The target is a response regulator from Cyanobacteriota.

Target sequence: MQQILIAEDEPRITAFVEKGLRKFGYDTTIANNGYEALQFAQTRPFDVILLDLGLPGKDGWFVLDEIRRLKQQALVIIVTARDGESDRAESMRRGASDYITKPFRFSDLLACIQVHLSHRV

Starting binder: SKELEEKRKEFEELERRFLEVIKKYKGDPEGRKFLKKHKNDHPFLKALIKEAMELPESDPLFQFLKNEIKEFVKEFREDIKRAVEEAERELQ

The predicted pose of the binder on its target:
């Protein structure tokens, strides 16, 4: 079962995404802040990391950079309320695989995950 | 679905009550706490309802979204009721 790290601190969004992804065949781990996200990314392999740039505790850009510096091979999909072309471009430059703004359709999140996983060689 | 349409209407009524609470108690500390706590819940639920309304009922995602919407509307109703009761006590 493919492993997804959900790095998000809003409880209702986190619970919704976890339940949805588990229903559609993924295993999930939740990190509610940047410290937890980095700890999990350091100690376990993931297929996908869903990262909110607005996580408390650490600058979201720092978290993204550190995840990419680790030997973690997960696809990183940004899921955030930040809605700027410069933020999208900057996250892609730092190694994100895709960028989804809140609020989002669950079908769009699911399709994004599926497309990127299907393209891993 | 008739059930999803009923929940959409219930949410719209709760949205109206939510906005009335905020408007009436704008300068009140409890009104500000309520707004801060729920600022993201409202647009999130609207997005879930919109997505569910656009799916065929045979889609497994539809059943998932419908169930999540039902639970969220129940919780939101309870949160609004509590906020109104607390705000009314402070005005006395």
């Amino acid at each position: 079962m493919q492993q997804i790290l959900i790095a998000e601190d809003e409880p209702r969004i986190t619970a919704f995404v976890e339940k949805g992804l588990r229903k559609f065949g993924y295993d999930t781990t939740i990190a509610n802040n940047g410290y937890e996200a980095l700890q999990f990314a350091q100690t376990r392999p993931f297929d996908v990391i869903l990262l909110d740039l607005g996580l408390p505790g650490k600058d979201g850009w720092f978290v993204l950079d550190e995840i990419r510096r680790l030997k973690q091979q997960a696809l990183v999909i940004i899921v955030t309320a930040r809605d700027g072309e410069s933020d999208r471009a900057e996250s892609m430059r730092r190694g994100a695989s895709d960028y989804i703004t809140k609020p989002f359709r669950f079908s769009d999140l699911l399709a994004c995950i599926q497309v990127h996983l299907s393209h891993r060689v | 679905s008739k059930e999803l349409e009923e929940k959409r209407k219930e949410f719209e009524e709760l949205e109206r009550r939510f906005l009335e609470v905020i408007k009436k108690y704008k300068g009140d500390p409890e009104g500000r706490k309520f707004l801060k706590k729920h600022k993201n819940d409202h647009p999130f639920l609207k997005a879930l309802i919109k997505e569910a309304m656009e799916l065929p009922e045979s889609d497994p995602l539809f059943q998932f979204l419908k169930n999540e919407i039902k639970e969220f509307v129940k919780e939101f109703r309870e949160d609004i009721k509590r906020a109104v009761e607390e705000a009314e006590r402070e005005l006395q």

All structures and binding effects here are computed rather than measured, so they may be mistaken.

Glu51→Ile, in the binder's third helix, is predicted to be severely damaging. The glutamate lies against target Arg105 and Phe106 and hydrogen-bonds to Ser107 and the backbone of Phe106 and Ser107. An isoleucine side chain cannot form those bonds, which probably explains why no reliable complex emerges. The starting binder remains the working design.

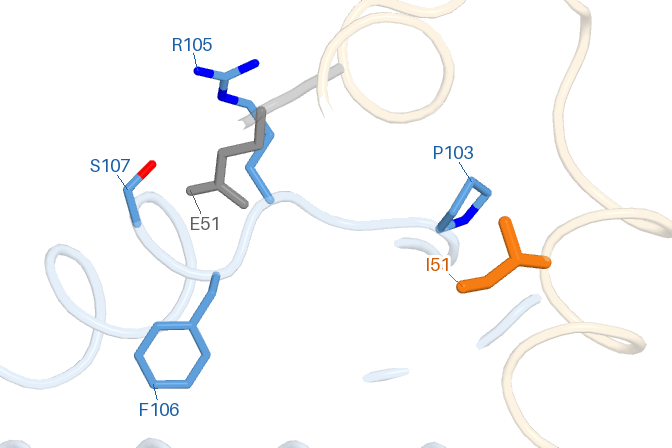
Glu51→Ile overlaid on the earlier pose, with the old side chain gray, the new one orange, and target Pro103, Arg105, Phe106 and Ser107 blue. Each close-up shows one of several predicted models, with close polar atoms joined by dashes; only those that persist from model to model count as bonds in the text.

Phe44→Met/Leu48→Met/Glu51→Asp is expected to give a stronger binder and becomes the working design. Along helix 3, flexible Met44 keeps the contacts with target Ile13 and Phe16 and also reaches Pro103 and Phe104, while Met48 stays on target Phe16. Asp51 preserves the hydrogen bonds and adds a salt bridge to target Arg105, though binder Ala47 eases away from target Pro103. No single mutation can take the credit.

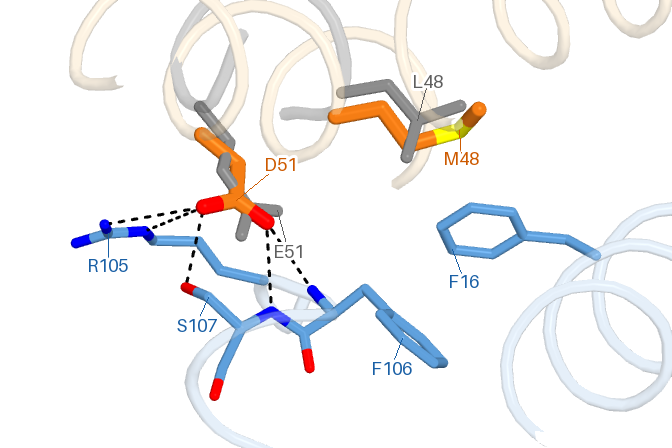
Glu51→Asp and Leu48→Met with target Phe16, Arg105, Phe106 and Ser107.

With Pro43→Ile/Pro60→Leu/Glu75→Lys, a weaker binder is expected. Ile43 meets target Pro103 as the proline did, and Leu60, in helix 4, sits more fully on target Phe24. Lys75, however, replaces a salt bridge to target Arg12 with a like charge, which may outweigh the added packing.

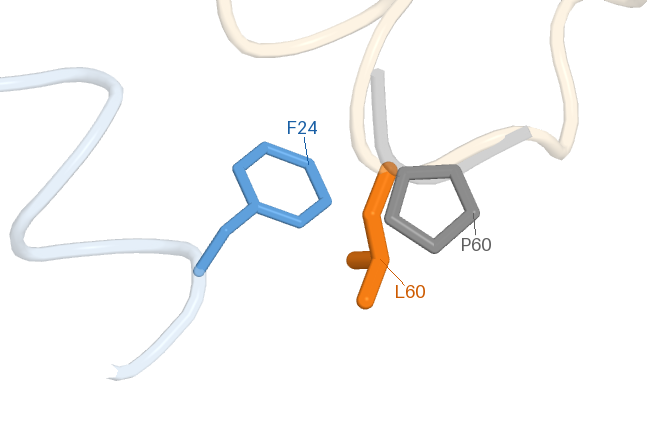
Pro60→Leu beside target Phe24.

The variant Asp51→Tyr/Glu68→His/Glu75→Trp is expected to be a much weaker binder, and it cannot be placed on the target with confidence. The original acids pair with target Arg105, Lys19 and Arg12, respectively. Exchanging them for rings plausibly strips charge complementarity from both binding helices.

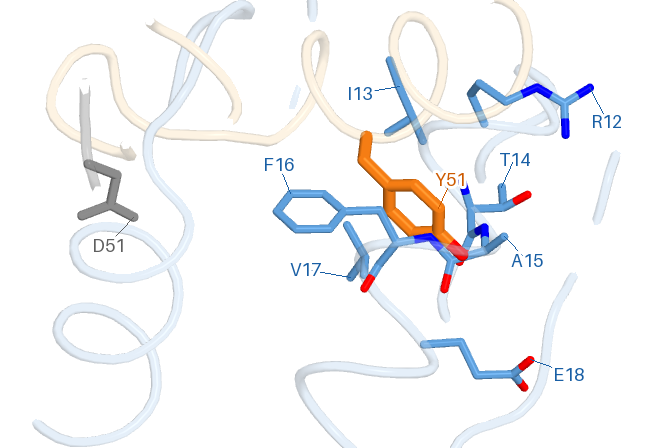
Asp51→Tyr overlaid on the earlier pose, with target Arg12 through Glu18.

Met44→Phe/Ala47→Gln/Phe64→Leu is predicted to be very damaging, leaving no dependable complex to inspect. Ala47 only grazes the target, and the starting binder accommodates Phe44, so suspicion falls on position 64. Its ring spans target Phe16, Lys19, Gly20, Lys23 and Phe106, a surface leucine may cover poorly. Crowding by Gln47 is also possible.

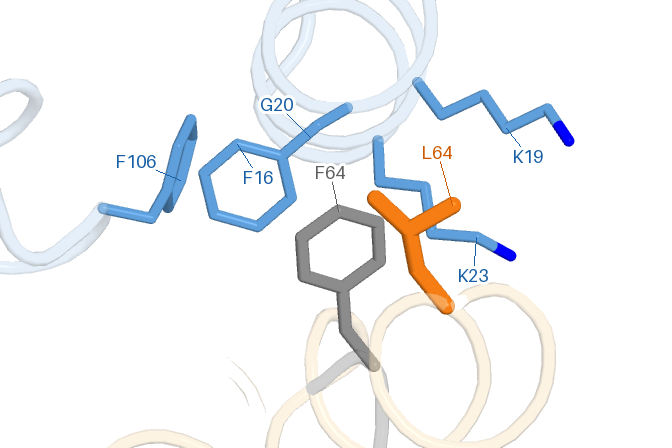
Phe64→Leu among target Phe16, Lys19, Gly20, Lys23 and Phe106.

A far weaker binder is expected from Leu61→His/Phe64→Val, whose binding mode is uncertain. In the working design, Leu61 rests against target Phe24, Phe106 and Ser107, one turn from binder Phe64. A polar histidine beside a short valine probably undoes this largely hydrophobic patch on helix 4.

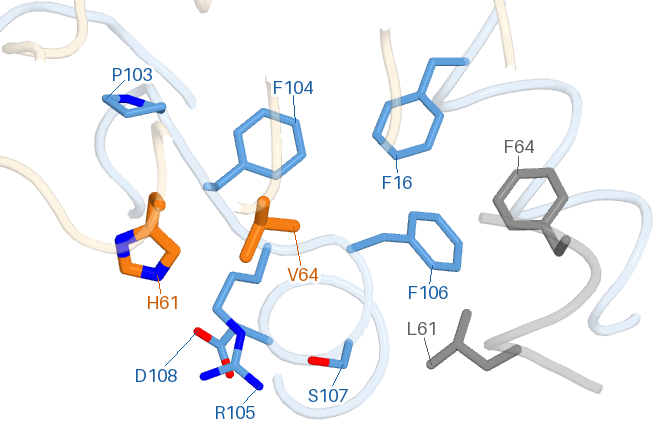
Leu61→His/Phe64→Val overlaid on the earlier pose, with target Phe16 and Pro103 through Asp108.

Asp51→Val/Leu61→Ile/Leu65→Trp is predicted to be heavily damaging and yields no convincing complex. Valine cannot reproduce the aspartate's polar bonds to target Arg105, Phe106 and Ser107. Tryptophan may also be too large where Leu65 meets target Phe16, and the effect of reshaping residue 61 cannot be separated out.

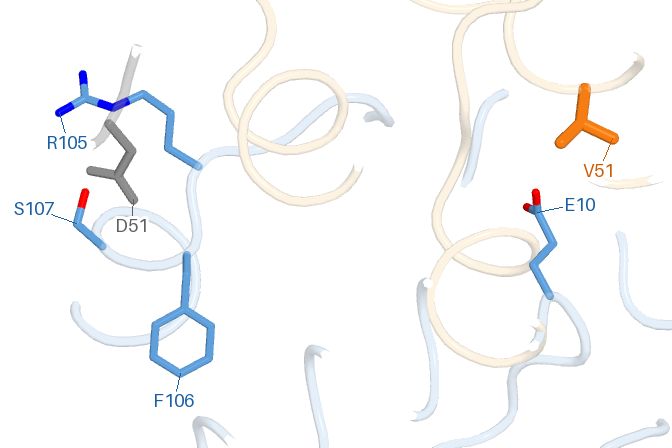
Asp51→Val overlaid on the earlier pose, with target Glu10, Arg105, Phe106 and Ser107.

Pro43→Ala is predicted to be tolerated, with essentially no change. Alanine touches target Pro103 just as proline does, suggesting that this contact does not need the ring. The working design keeps Pro43.

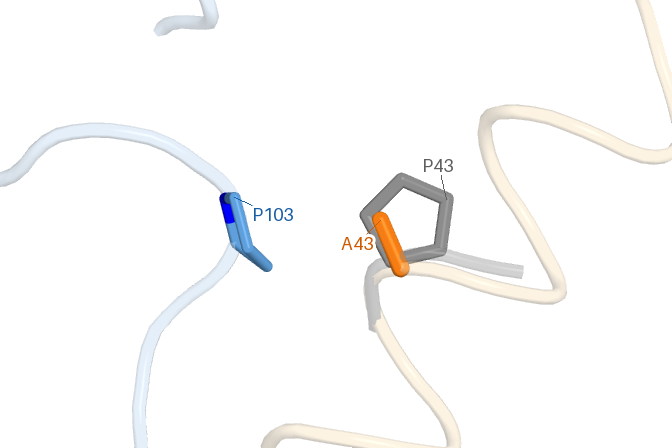
Pro43→Ala next to target Pro103.

Asp51→Glu/Glu75→Leu is predicted to be advantageous, and both mutations are carried forward. Glu51 retains the hydrogen bonds to target Phe106 and Ser107 but loses the salt bridge to Arg105. Leu75 trades its predecessor's salt bridge for packing against target Arg12. Meanwhile, binder Ala47 and Phe72 settle onto target Pro103 and Phe16, respectively, so better nonpolar contact may more than repay the lost ion pairs.

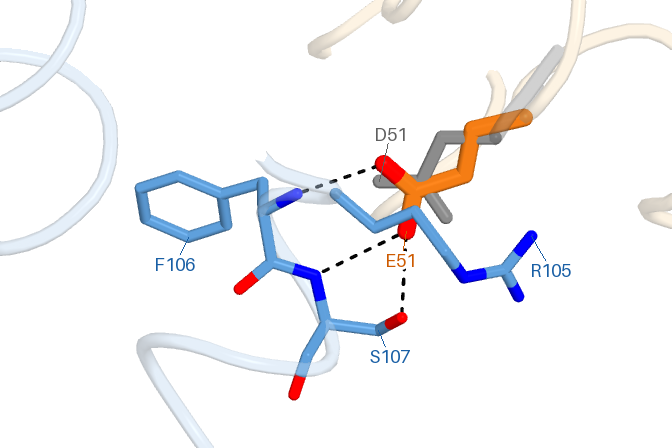
Asp51→Glu with target Arg105, Phe106 and Ser107.

The helix 4 variant Asp79→Asn/Arg82→Glu is expected to be a weaker binder. Neutral Asn79 gives up a salt bridge and only brushes target Arg12. Glu82 removes a positive charge near that arginine but finds no lasting partner. Binder His38 gains a hydrogen bond to the same arginine, apparently too little compensation.

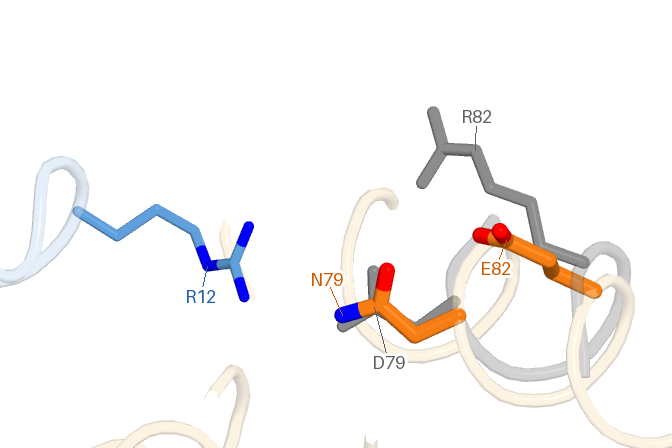
Asp79→Asn/Arg82→Glu with target Arg12.

Met44→Tyr/Glu51→Asp is predicted to be damaging. Tyr44 picks up target Lys102 but leaves Phe16, and binder Ala47 loses target Pro103. Asp51 keeps the hydrogen bonds and has already served in a working design, so the rigid, more polar tyrosine is the likelier cause, although the shorter acid may contribute.

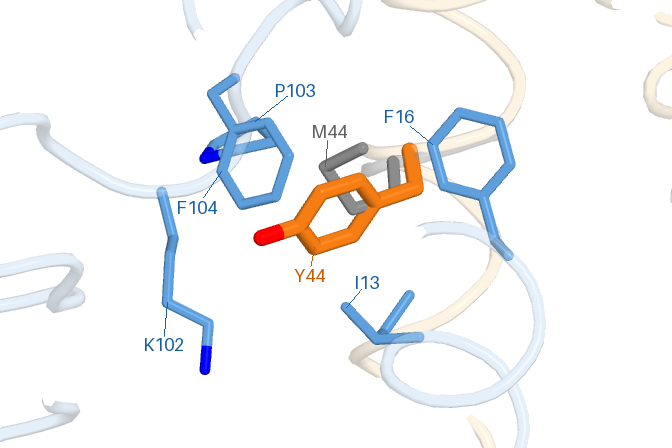
Met44→Tyr among target Ile13, Phe16, Lys102, Pro103 and Phe104.

For Glu51→Gln/Leu61→Met/Phe64→Gly, the expectation is a much weaker binder, with no well-defined bound arrangement. Glycine removes the ring that covers the target helix around Gly20 and may loosen the binder's own helix. Glutamine can still hydrogen-bond but lacks the charge that suits the backbone amides of target Phe106 and Ser107. The role of Met61 is unclear.

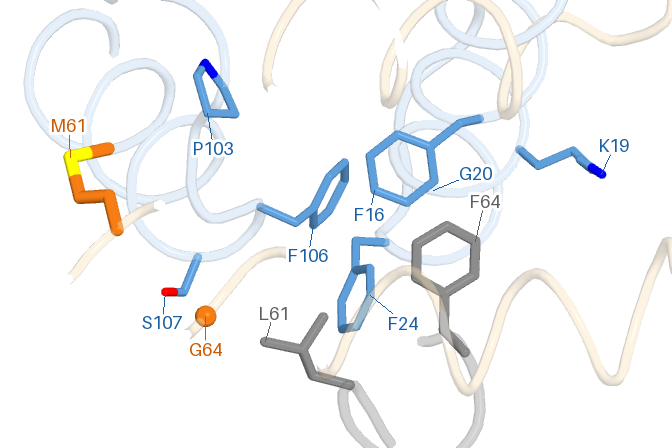
Leu61→Met and Phe64→Gly overlaid on the earlier pose, with target residues including Phe16, Gly20, Phe24 and Phe106.

Asn40→Tyr/Phe64→Trp/Leu75→Tyr is predicted to be strongly damaging. Trp64 and Tyr75 keep their predecessors' partners, but Tyr40, in helix 3, loses the hydrogen bond to target Glu10 and makes no stable contact. Binder Phe76 gains target Arg12, while binder Pro60, Leu61 and Phe72 part from target Phe24, Ser107 and Phe16, respectively. The added bulk may shift the interface as a whole.

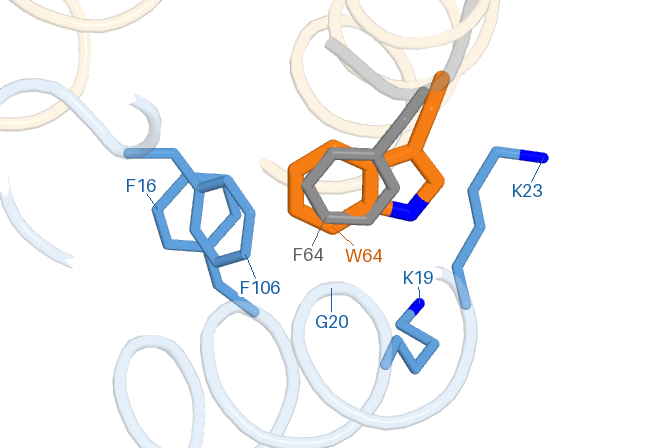
Phe64→Trp among target Phe16, Lys19, Gly20, Lys23 and Phe106.

Lys37→Glu/Glu51→Tyr/Glu54→Ile is expected to make a far weaker binder, and its placement is unreliable. In the working design, Lys37 on helix 2 touches target Pro11, and Glu54 pairs with target Arg105. Removing that salt bridge along with the carboxylate at 51 probably releases helix 3 from this part of the target.

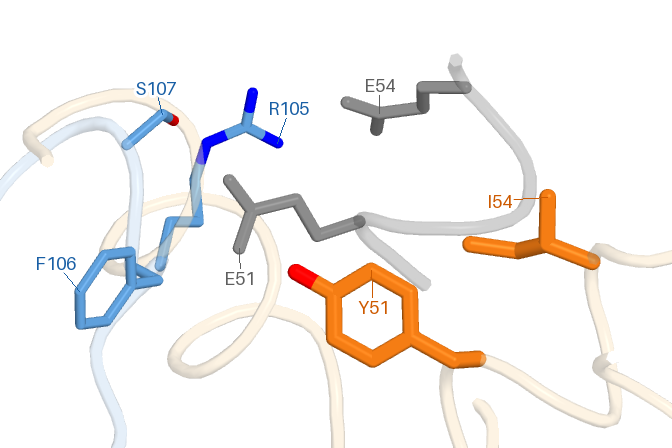
Glu51→Tyr and Glu54→Ile overlaid on the earlier pose, with target Arg105, Phe106 and Ser107.

Arg77→Glu, in helix 4, is predicted to be highly advantageous and joins the working design. Neither side chain makes steady contact with the target. Elsewhere, binder His38 hydrogen-bonds to target Arg12, binder Asp79 lies against it, and binder Phe72 reaches target Ile13. Binder Pro60 leaves target Phe24, and binder Leu61 leaves target Phe106 and Ser107. These exchanges do not clearly explain so large a gain, though a more negative binder may suit this basic surface.

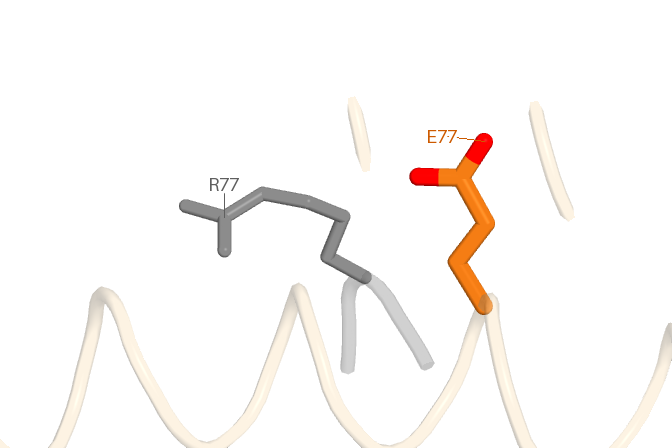
Arg77→Glu with the earlier binder overlaid on the new pose and no target residue near enough to draw.

Glu68→Ile/Phe76→Glu is expected to produce a weaker binder. Ile68 still touches target Phe16 and Lys19 but cannot form the salt bridge to the lysine. Binder Glu71 takes over that pairing and Glu76 bridges to target Arg12, while binder Asp41 and Leu61 add packing on target Arg12 and Phe106, respectively. The contacts alone do not account for the decline; perhaps Glu68 is better positioned than its substitutes.

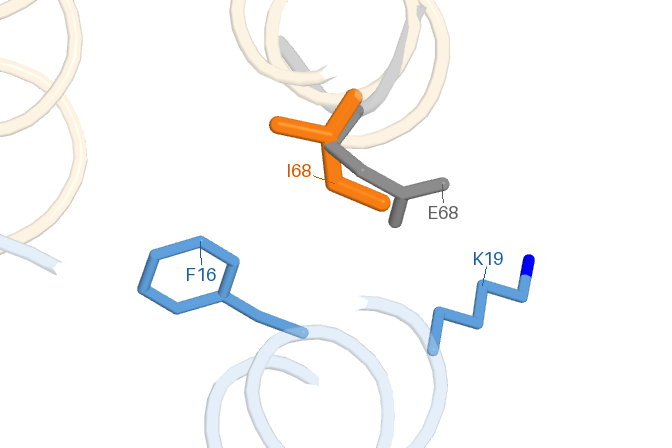
Glu68→Ile beside target Phe16 and Lys19.

Met44→Val is predicted to be severely damaging. Methionine reaches target Ile13, Phe16, Pro103 and Phe104, whereas valine holds none of them, although binder Leu61 regains target Ser107. The short, branched side chain presumably leaves this hydrophobic site unfilled.

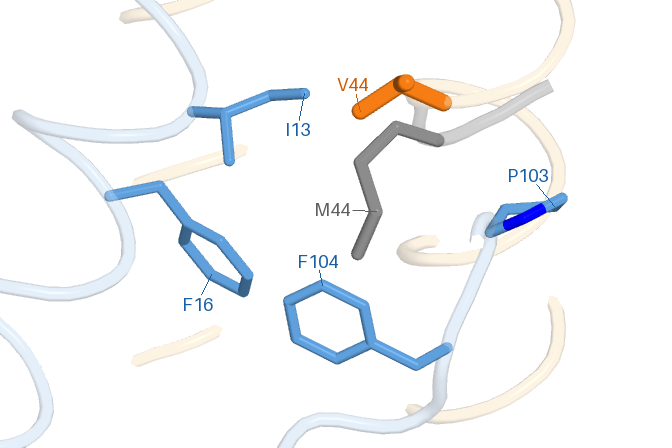
Met44→Val with target Ile13, Phe16, Pro103 and Phe104.

The best design overall carries Phe44→Met/Leu48→Met/Glu75→Leu/Arg77→Glu, with position 51 back at glutamate. It is expected to be a much stronger binder than the start, and its modelled interface is well defined.

Final binder: SKELEEKRKEFEELERRFLEVIKKYKGDPEGRKFLKKHKNDHPMLKAMIKEAMELPESDPLFQFLKNEIKEFVKLFEEDIKRAVEEAERELQ

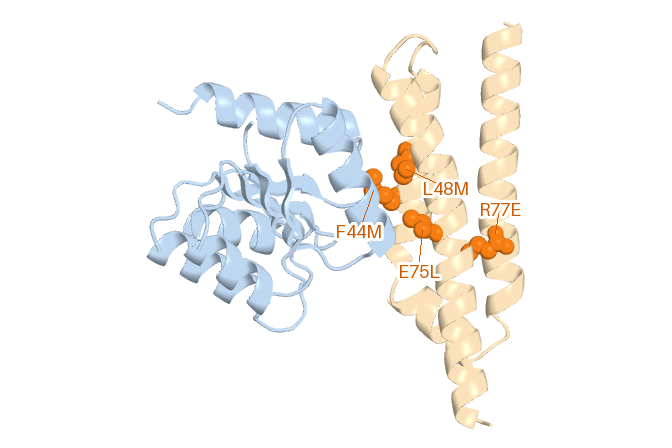
The final complex, with the target pale blue, the binder pale orange and side chains that differ from the start as orange spheres.

The predictions favor a binder whose third and fourth helices present a hydrophobic center edged with acids. Position 44 needs nonpolar reach toward target Ile13, Phe16, Pro103 and Phe104, which methionine supplies and valine does not. Binder Met48 and Leu65 cover target Phe16, binder Leu61 meets target Phe24, and binder Phe64 lies across target Gly20. Every variant replacing Phe64 fares much worse, though always with other mutations present.

At the edge, the predictions favor Glu or Asp at 51 to bond with target Phe106 and Ser107. They also support keeping acids at 54, 68 and 79 opposite target Arg105, Lys19 and Arg12, and Asn40 opposite target Glu10, though that evidence comes from combined mutations. Leucine can replace the acid at 75, and glutamate is much preferred to arginine at 77 despite having no direct partner. The changes to avoid are removing the carboxylate at 51, shrinking 44 or 64, and replacing the polar anchors with bulky rings.